Side-chain edits in a minibinder against a HIT family protein

The site on this target, a HIT family protein from the Bacteroidota/Chlorobiota group, posed a problem of mixed chemistry. It consisted largely of loops, in which aromatic and aliphatic side chains lay among charged and polar ones. A helical binder of 81 residues had to cover the nonpolar surfaces without paying too much to strip water from their neighbours. All structures and outcomes described here were computed, and none was tested by experiment.

Target sequence: MKKEDCIFCNIESGAIILNNEMGFVIKDKYPQSKGHLLIIPNDHYENYFDLPEDIRNSLWDLADKAKLLCDSELSPPGYNININNGRSAGQIVMHAHIHLIPRYAK

Starting binder sequence: NNYLSKPARQFLLYVRLHIKLYMKLHREGTMGKSIMEQQARYLMAMYRYWAEESGEKNEALLDRLYNRLINEFLAFIKAAQ

Folding the sequences together gives this model.
Amino acid sequence: MKKEDCIFCNIESGAIILNNEMGFVIKDKYPQSKGHLLIIPNDHYENYFDLPEDIRNSLWDLADKAKLLCDSELSPPGYNININNGRSAGQIVMHAHIHLIPRYAK
Amino acid sequence: NNYLSKPARQFLLYVRLHIKLYMKLHREGTMGKSIMEQQARYLMAMYRYWAEESGEKNEALLDRLYNRLINEFLAFIKAAQ
């Protein structure tokens, strides 16, 4: 299900770096680090914990591929993975998404 | 002296709107002090990266306007004990 006023429901196809049947990967518009990616389900779910198991598993498959892409292009020594679930945890766009954030020593 | 690029103005608007939202969420009892501190750290990391990559010619004005926003938020967080 898509929502008309949700930016992640209305992503232009040209912005999609990777996708599979149930989700897609884009660059964060205002990244915290070089190579900061978002892994996002196609369907509108506000909370990660509301994701059906098959969709949830599909997003982690994409996260693995996104990490390999970052390895090949940037070779960062480490990564943070972050999911903000709810306003109280700092979630701003109310469409579930996983942050993959490359981290550099400096 | 009033001339920032459109991307820099859009970036500063993004920062302002997020800070406004965080402060609103705190006043409503939704977002606590420790999470606001985490959000401030994310905004600061984001600014450092964005400013480095932006090529903005008026760096002093950009820094001044950004620091006005982040210092307002940091003061709000400090008072939120």

Each design was made by editing the reference, meaning the best binder up to that point, and was compared with it. The starting binder was the first reference.

Design 1. With Gln38→Phe and Ala45→Ser, both in helix 2, predicted binding was about the same. Gln38 had grazed target Ala89, and the phenylalanine only grazed target Asn82, so its ring apparently found little to cover. Ser45 sat more firmly against target Gln32 than the alanine had, without net benefit to the pair. Neither edit was kept.

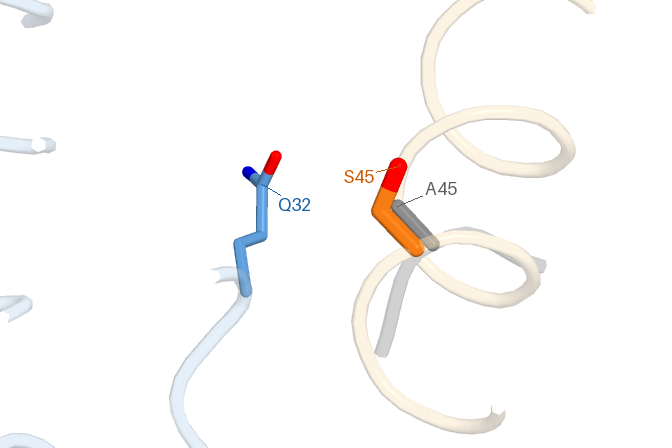
Ala45→Ser beside target Gln32, with the old side chain gray, the new one orange and the target blue, as in all close-ups. Only one of the repeated predictions is pictured each time, with dashes for its possible hydrogen bonds; the discussion ignores those that don't recur across predictions.

Design 2. Met46→Arg, in helix 2, gave a stronger predicted binder. Methionine had simply rested against target Tyr30. Arginine kept that contact, formed a salt bridge with target Asp28, donated a hydrogen bond to the Tyr30 backbone and reached target Gln32, against which binder Ala45 now also settled. A long side chain with a positive tip probably suited this spot because it could pack and satisfy polar groups at once. This design became the reference.

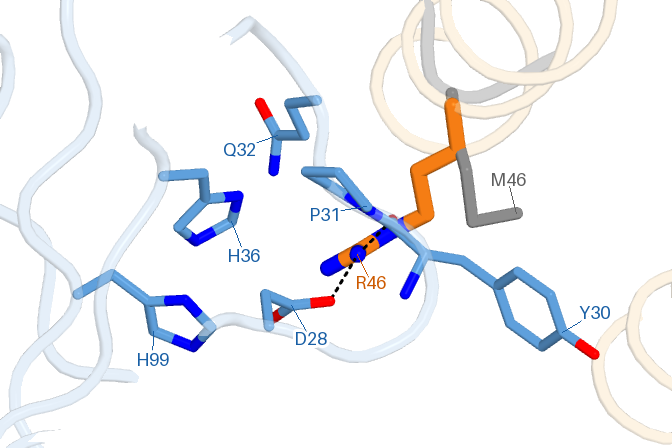
Met46→Arg among target Asp28, Tyr30, Gln32 and their neighbours.

Design 3. In the variant carrying Arg48→Met and Tyr49→Arg in helix 2, the modelled interaction was disfavoured. Position 48 had no lasting contact with the target in either form. Arg49 lay along target Pro31, Ser33 and Lys34, as the tyrosine had. Losing a ring against the proline and placing a positive charge near the lysine may both have hurt, although the two edits were not separated. Both were dropped.

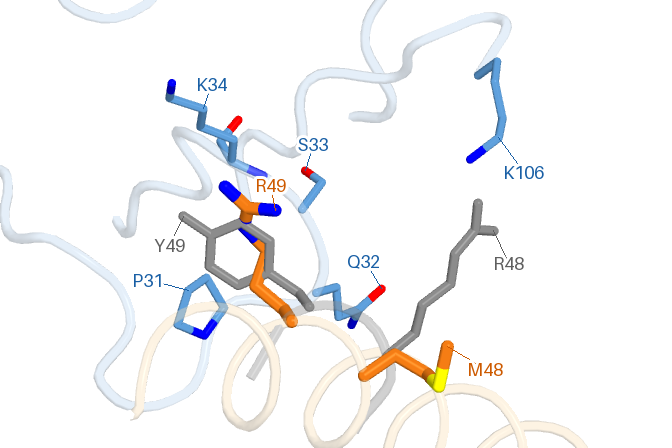
Tyr49→Arg and Arg48→Met with target Pro31, Gln32, Ser33, Lys34 and Lys106.

Design 4. Tyr14→Thr, in helix 1, weakened predicted binding. Threonine still touched target Tyr30, but a short, branched side chain presumably covered that ring less well than another ring had. Farther along the helix, binder Leu21 lost its contact with target Ile92. Tyr14 was retained.

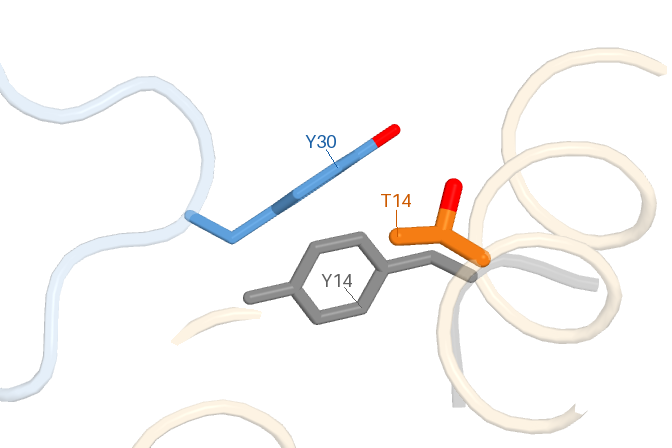
Tyr14→Thr beside target Tyr30.

Design 5. When Tyr14→Phe and Tyr66→Phe were made together, computed binding was essentially unchanged. Phe14 met target Tyr30 as the tyrosine had, suggesting that the ring mattered more than its hydroxyl. Position 66, in helix 3, had no stable target contact before or after. The reference stood.

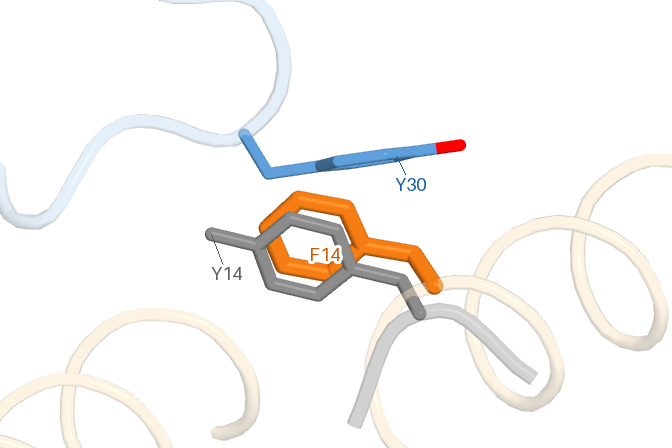
Tyr14→Phe beside target Tyr30.

Design 6. Thr30→Ile, in the binder loop between helices 1 and 2, left the binder stronger in the prediction. In the reference, threonine had leaned on target Arg87 alone, whereas isoleucine spanned both Arg87 and Ser88. The larger nonpolar side chain probably covered the carbon atoms of these residues better, outweighing a contact lost between binder Ile35 and target Ala89. This design, carrying Arg46 and Ile30, became the reference.

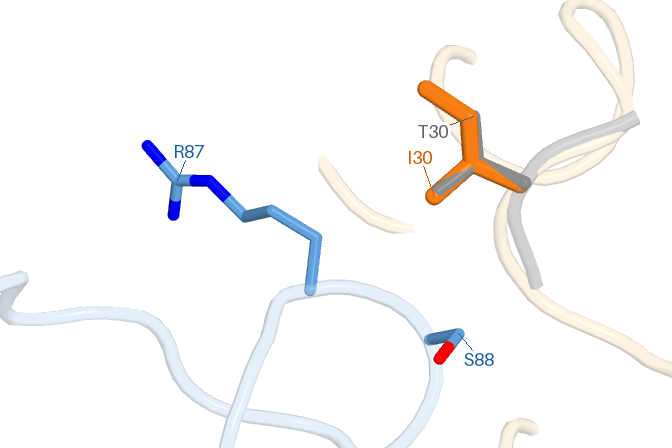
Thr30→Ile with target Arg87 and Ser88.

Design 7. Under Tyr49→Gln, interaction with the target was predicted to be disfavoured. Glutamine reached the same target residues, Pro31, Ser33 and Lys34, so no lost partner explained the decline. Aromatic faces often stack well on proline, and this result, together with design 3, suggested that a flexible polar chain was a poor substitute. The edit was discarded.

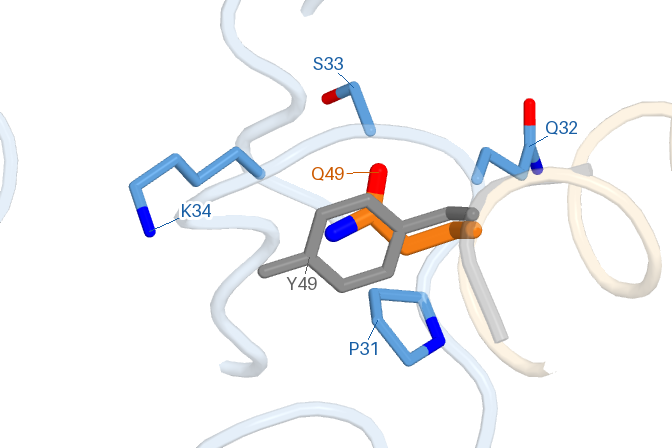
Tyr49→Gln with target Pro31, Gln32, Ser33 and Lys34.

Design 8. His18→Arg in helix 1 and Met31→Arg in the loop together greatly weakened predicted binding. Position 18 stayed against target Ile92. Met31 had only brushed target Arg87 and Gly90, whereas Arg31 hydrogen-bonded to the target backbone at Arg87 and Gln91 and pressed against Arg87, Ser88 and Gly90. These added contacts did not account for the loss, though confining a positive charge beside a target arginine may have cost more than they returned. Neither edit was kept.

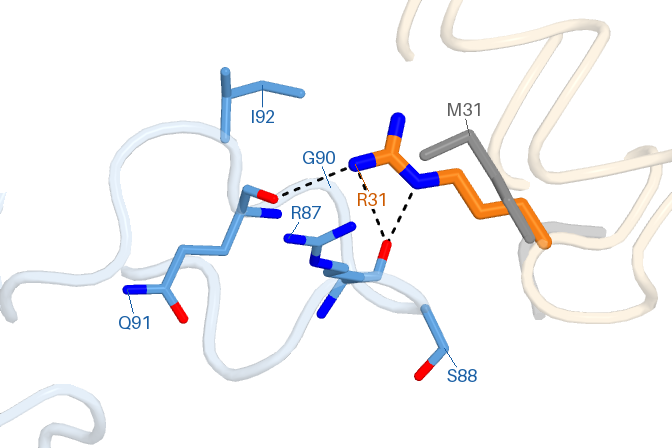
Met31→Arg with target Arg87, Ser88, Gly90, Gln91 and Ile92.

Design 9. With Gln39→Asn and Tyr49→Gln, both in helix 2, binding was expected to be severely compromised. In the reference, Gln39 had lightly touched target Gly90, and Tyr49 had covered target Pro31, Ser33 and Lys34. The variant could not be placed reliably on the target, so its contacts were unknown. The decline exceeded that for Tyr49→Gln alone, suggesting that shortening residue 39 added to the damage. Both edits were dropped.

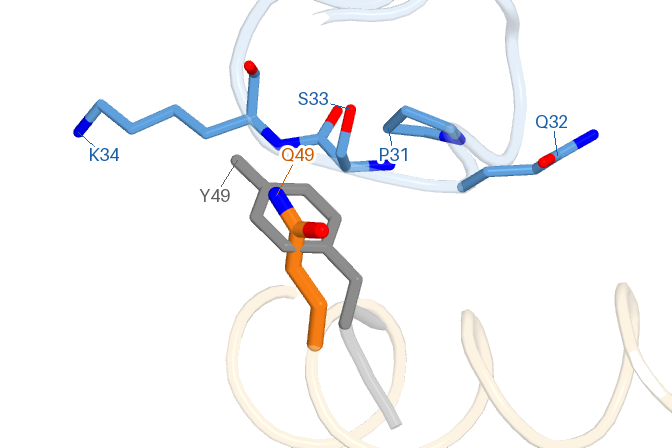
Tyr49→Gln, with the variant laid onto the earlier design's pose, near target Pro31, Gln32, Ser33 and Lys34.

Design 10. Leu21→His in helix 1 and Arg46→Lys left an about equally good predicted binder. Lysine reproduced the arginine's contacts, including the salt bridge to target Asp28 and the hydrogen bond to the backbone of target Tyr30, so either cation appeared to serve. His21 made only marginal contact with target Ile92, where leucine had packed, while binder Ile35 regained target Ala89. The reference was unchanged.

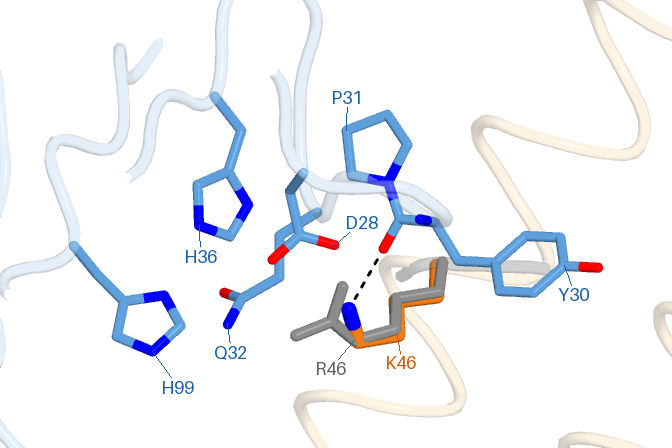
Arg46→Lys among target Asp28, Tyr30, Gln32 and their neighbours.

Design 11. Under His18→Arg alone, the modelled interaction was largely unaffected. Arginine lay against target Ile92 as histidine had, perhaps through its methylene groups. This implicated Met31→Arg, by itself or in combination with Arg18, in the large loss of design 8. His18 was retained.

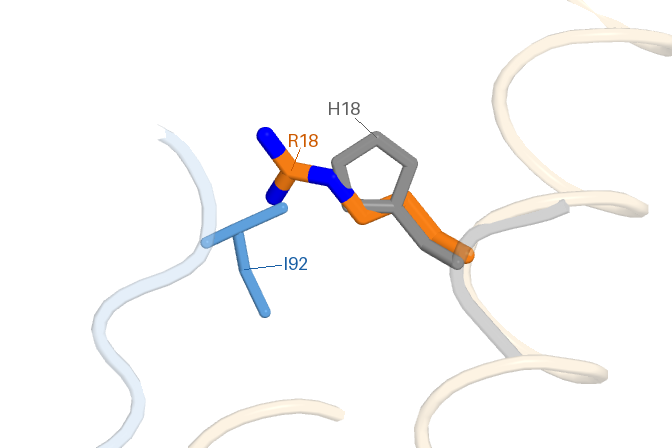
His18→Arg beside target Ile92.

Design 12. Ile30→Val had little effect on predicted binding. Although one carbon smaller, valine preserved the loop's contacts with target Arg87 and Ser88. Since valine has nearly the shape of threonine, the earlier gain at this position probably owed more to nonpolar character than to size. Ile30 stayed in the reference.

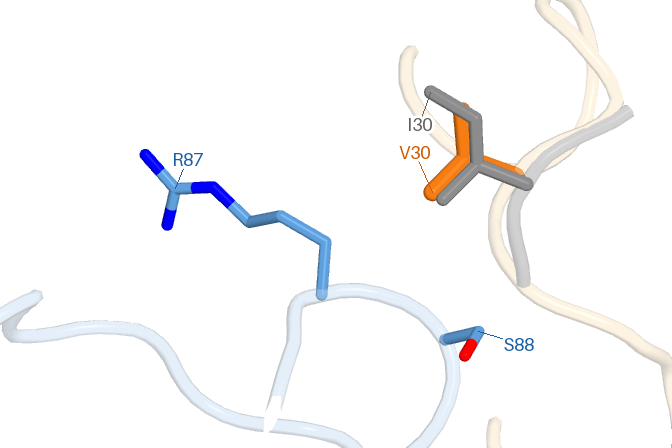
Ile30→Val with target Arg87 and Ser88.

Design 13. When Ile35→Leu was made in helix 2, computed binding was severely compromised. Isoleucine had skimmed target Ser88, Ala89 and Gly90, and leucine bore more closely on all three. Closer contact did not itself explain the loss. Moving the branch point outward may have crowded this stretch, whose small residues left little side chain to give way. The edit was rejected.

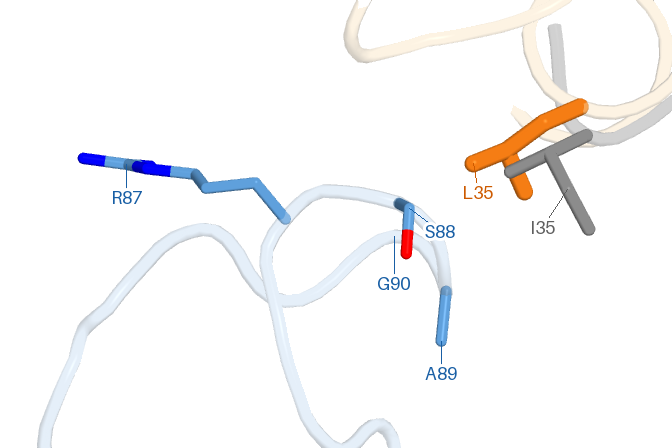
Ile35→Leu with target Arg87, Ser88, Ala89 and Gly90.

Design 14. Tyr14→Phe, this time alone, left the binder about as good in the prediction. The phenyl ring maintained the contact with target Tyr30, supporting the inference from design 5 that the hydroxyl was dispensable. The edit was not carried forward.

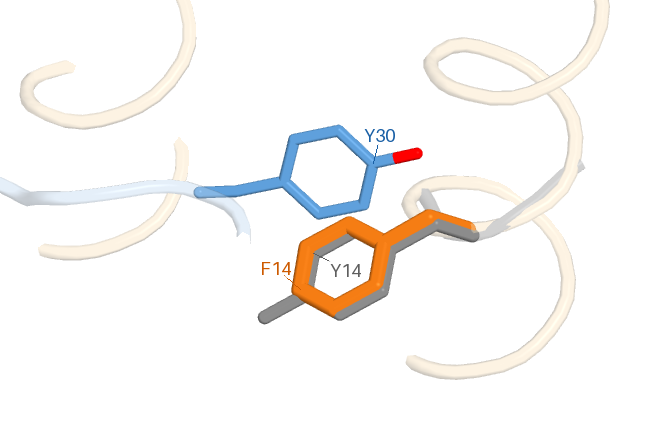
Tyr14→Phe next to target Tyr30.

Design 15. In the Tyr14→Gln variant, the predicted interaction was strongly disfavoured. Glutamine still reached target Tyr30, and binder Ile35 gained contact with target Ala89, so the contacts alone gave no explanation. With phenylalanine tolerated and both threonine and glutamine penalized, position 14 appeared to need a ring against the target's ring. Tyr14 was kept.

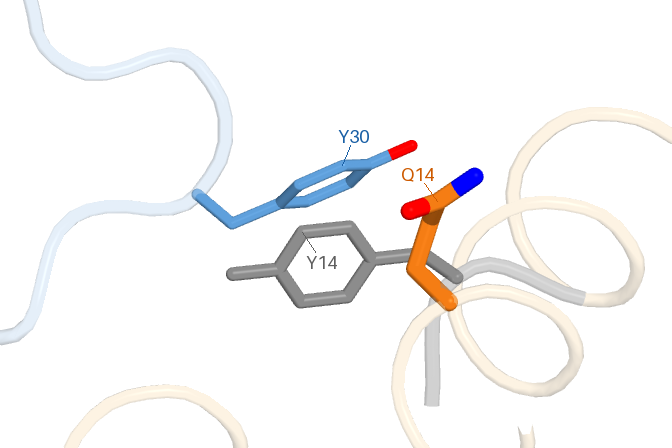
Tyr14→Gln beside target Tyr30.

Design 16. Met31→Ala with Ile35→Val weakened modelled binding. Ala31 gave up the light contacts with target Arg87 and Gly90, while Val35 settled onto target Ser88 and Ala89. New hydrogen bonds reached the target backbone, from binder Tyr22 to Arg87 and Gln91 and from binder Gln39 to Gly90. However, binder Leu21 lost target Ile92, and binder Ile30 lost target Arg87. The interface seemed to have shifted, trading nonpolar packing for polar bonds that did not compensate. Both edits were dropped.

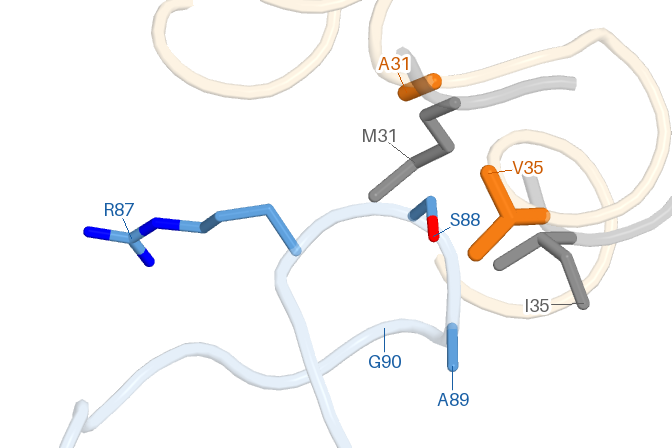
Ile35→Val and Met31→Ala with target Arg87, Ser88, Ala89 and Gly90.

Design 17. With Gln10→Glu in helix 1 and Trp50→Phe in helix 2, binding was predicted to improve. Position 10 remained at the fringe of target Tyr30, and position 50 remained packed against it. The smaller ring may have fitted better, or the added negative charge may have helped, but the unchanged contacts could not settle which edit mattered. Both were carried into the new reference.

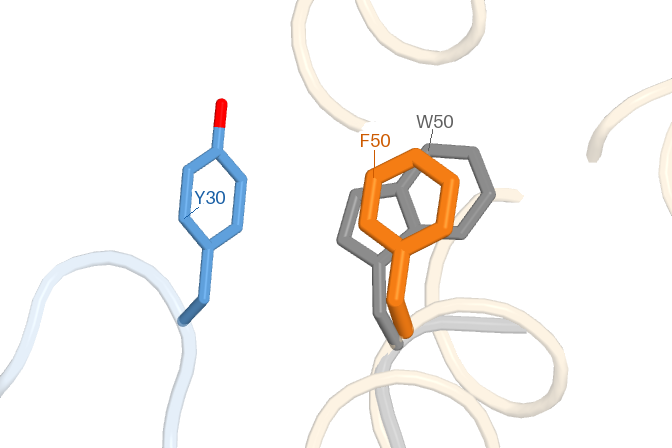
Trp50→Phe beside target Tyr30.

Design 18. Tyr42→Val, in helix 2, produced a stronger predicted binder. Both side chains rested on target Gln32, so the gain involved no new partner. A compact residue may have supplied that contact without the need to accommodate a bulky ring. This design became the reference.

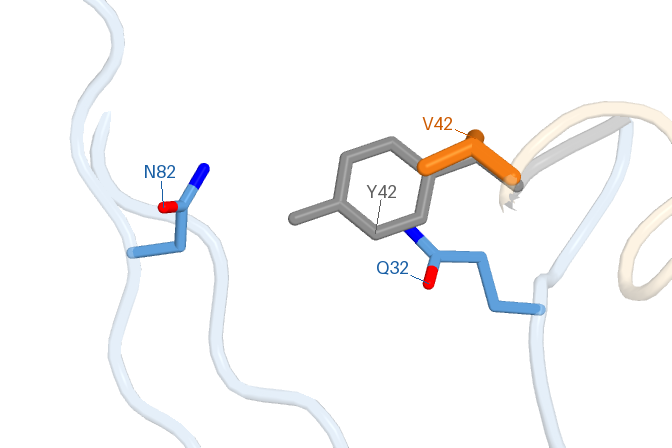
Tyr42→Val with target Gln32 and Asn82.

Design 18 was the best overall, with a confidently modelled interface and far better predicted binding than the starting binder. It carried Gln10→Glu, Thr30→Ile, Tyr42→Val, Met46→Arg and Trp50→Phe.

Final binder sequence: NNYLSKPAREFLLYVRLHIKLYMKLHREGIMGKSIMEQQARVLMARYRYFAEESGEKNEALLDRLYNRLINEFLAFIKAAQ

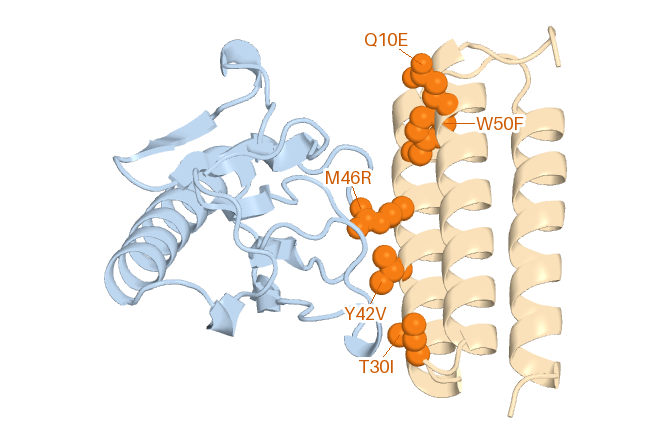
The whole final complex, with the target pale blue, the binder pale orange and the side chains that differ from the start as orange spheres.

Taken together, the predictions favoured a binder that engaged two patches. At the first, binder Phe11, Tyr14 and Phe50 set aromatic rings against target Tyr30, with tyrosine or phenylalanine serving at position 14. Position 46 did best with a long cation, arginine or apparently lysine, that reached target Asp28 and the Tyr30 backbone. Tyrosine was preferred at position 49, over target Pro31, Ser33 and Lys34, and compact valine at position 42, against target Gln32. At the second patch, binder His18, Leu21 and Tyr22 covered target Ile92, binder Leu25 met target Arg87, and position 30 favoured isoleucine or valine against target Arg87 and Ser88.

The predictions argued against replacing the rings at binder positions 14 and 49 with polar chains, and against leucine at position 35. On the weaker evidence of paired edits, they also disfavoured arginine at 31, asparagine at 39 and shrinking 31 and 35 together. Along the target stretch from Arg87 to Gln91, extra backbone hydrogen bonds or closer packing did not by themselves signal better predicted binding.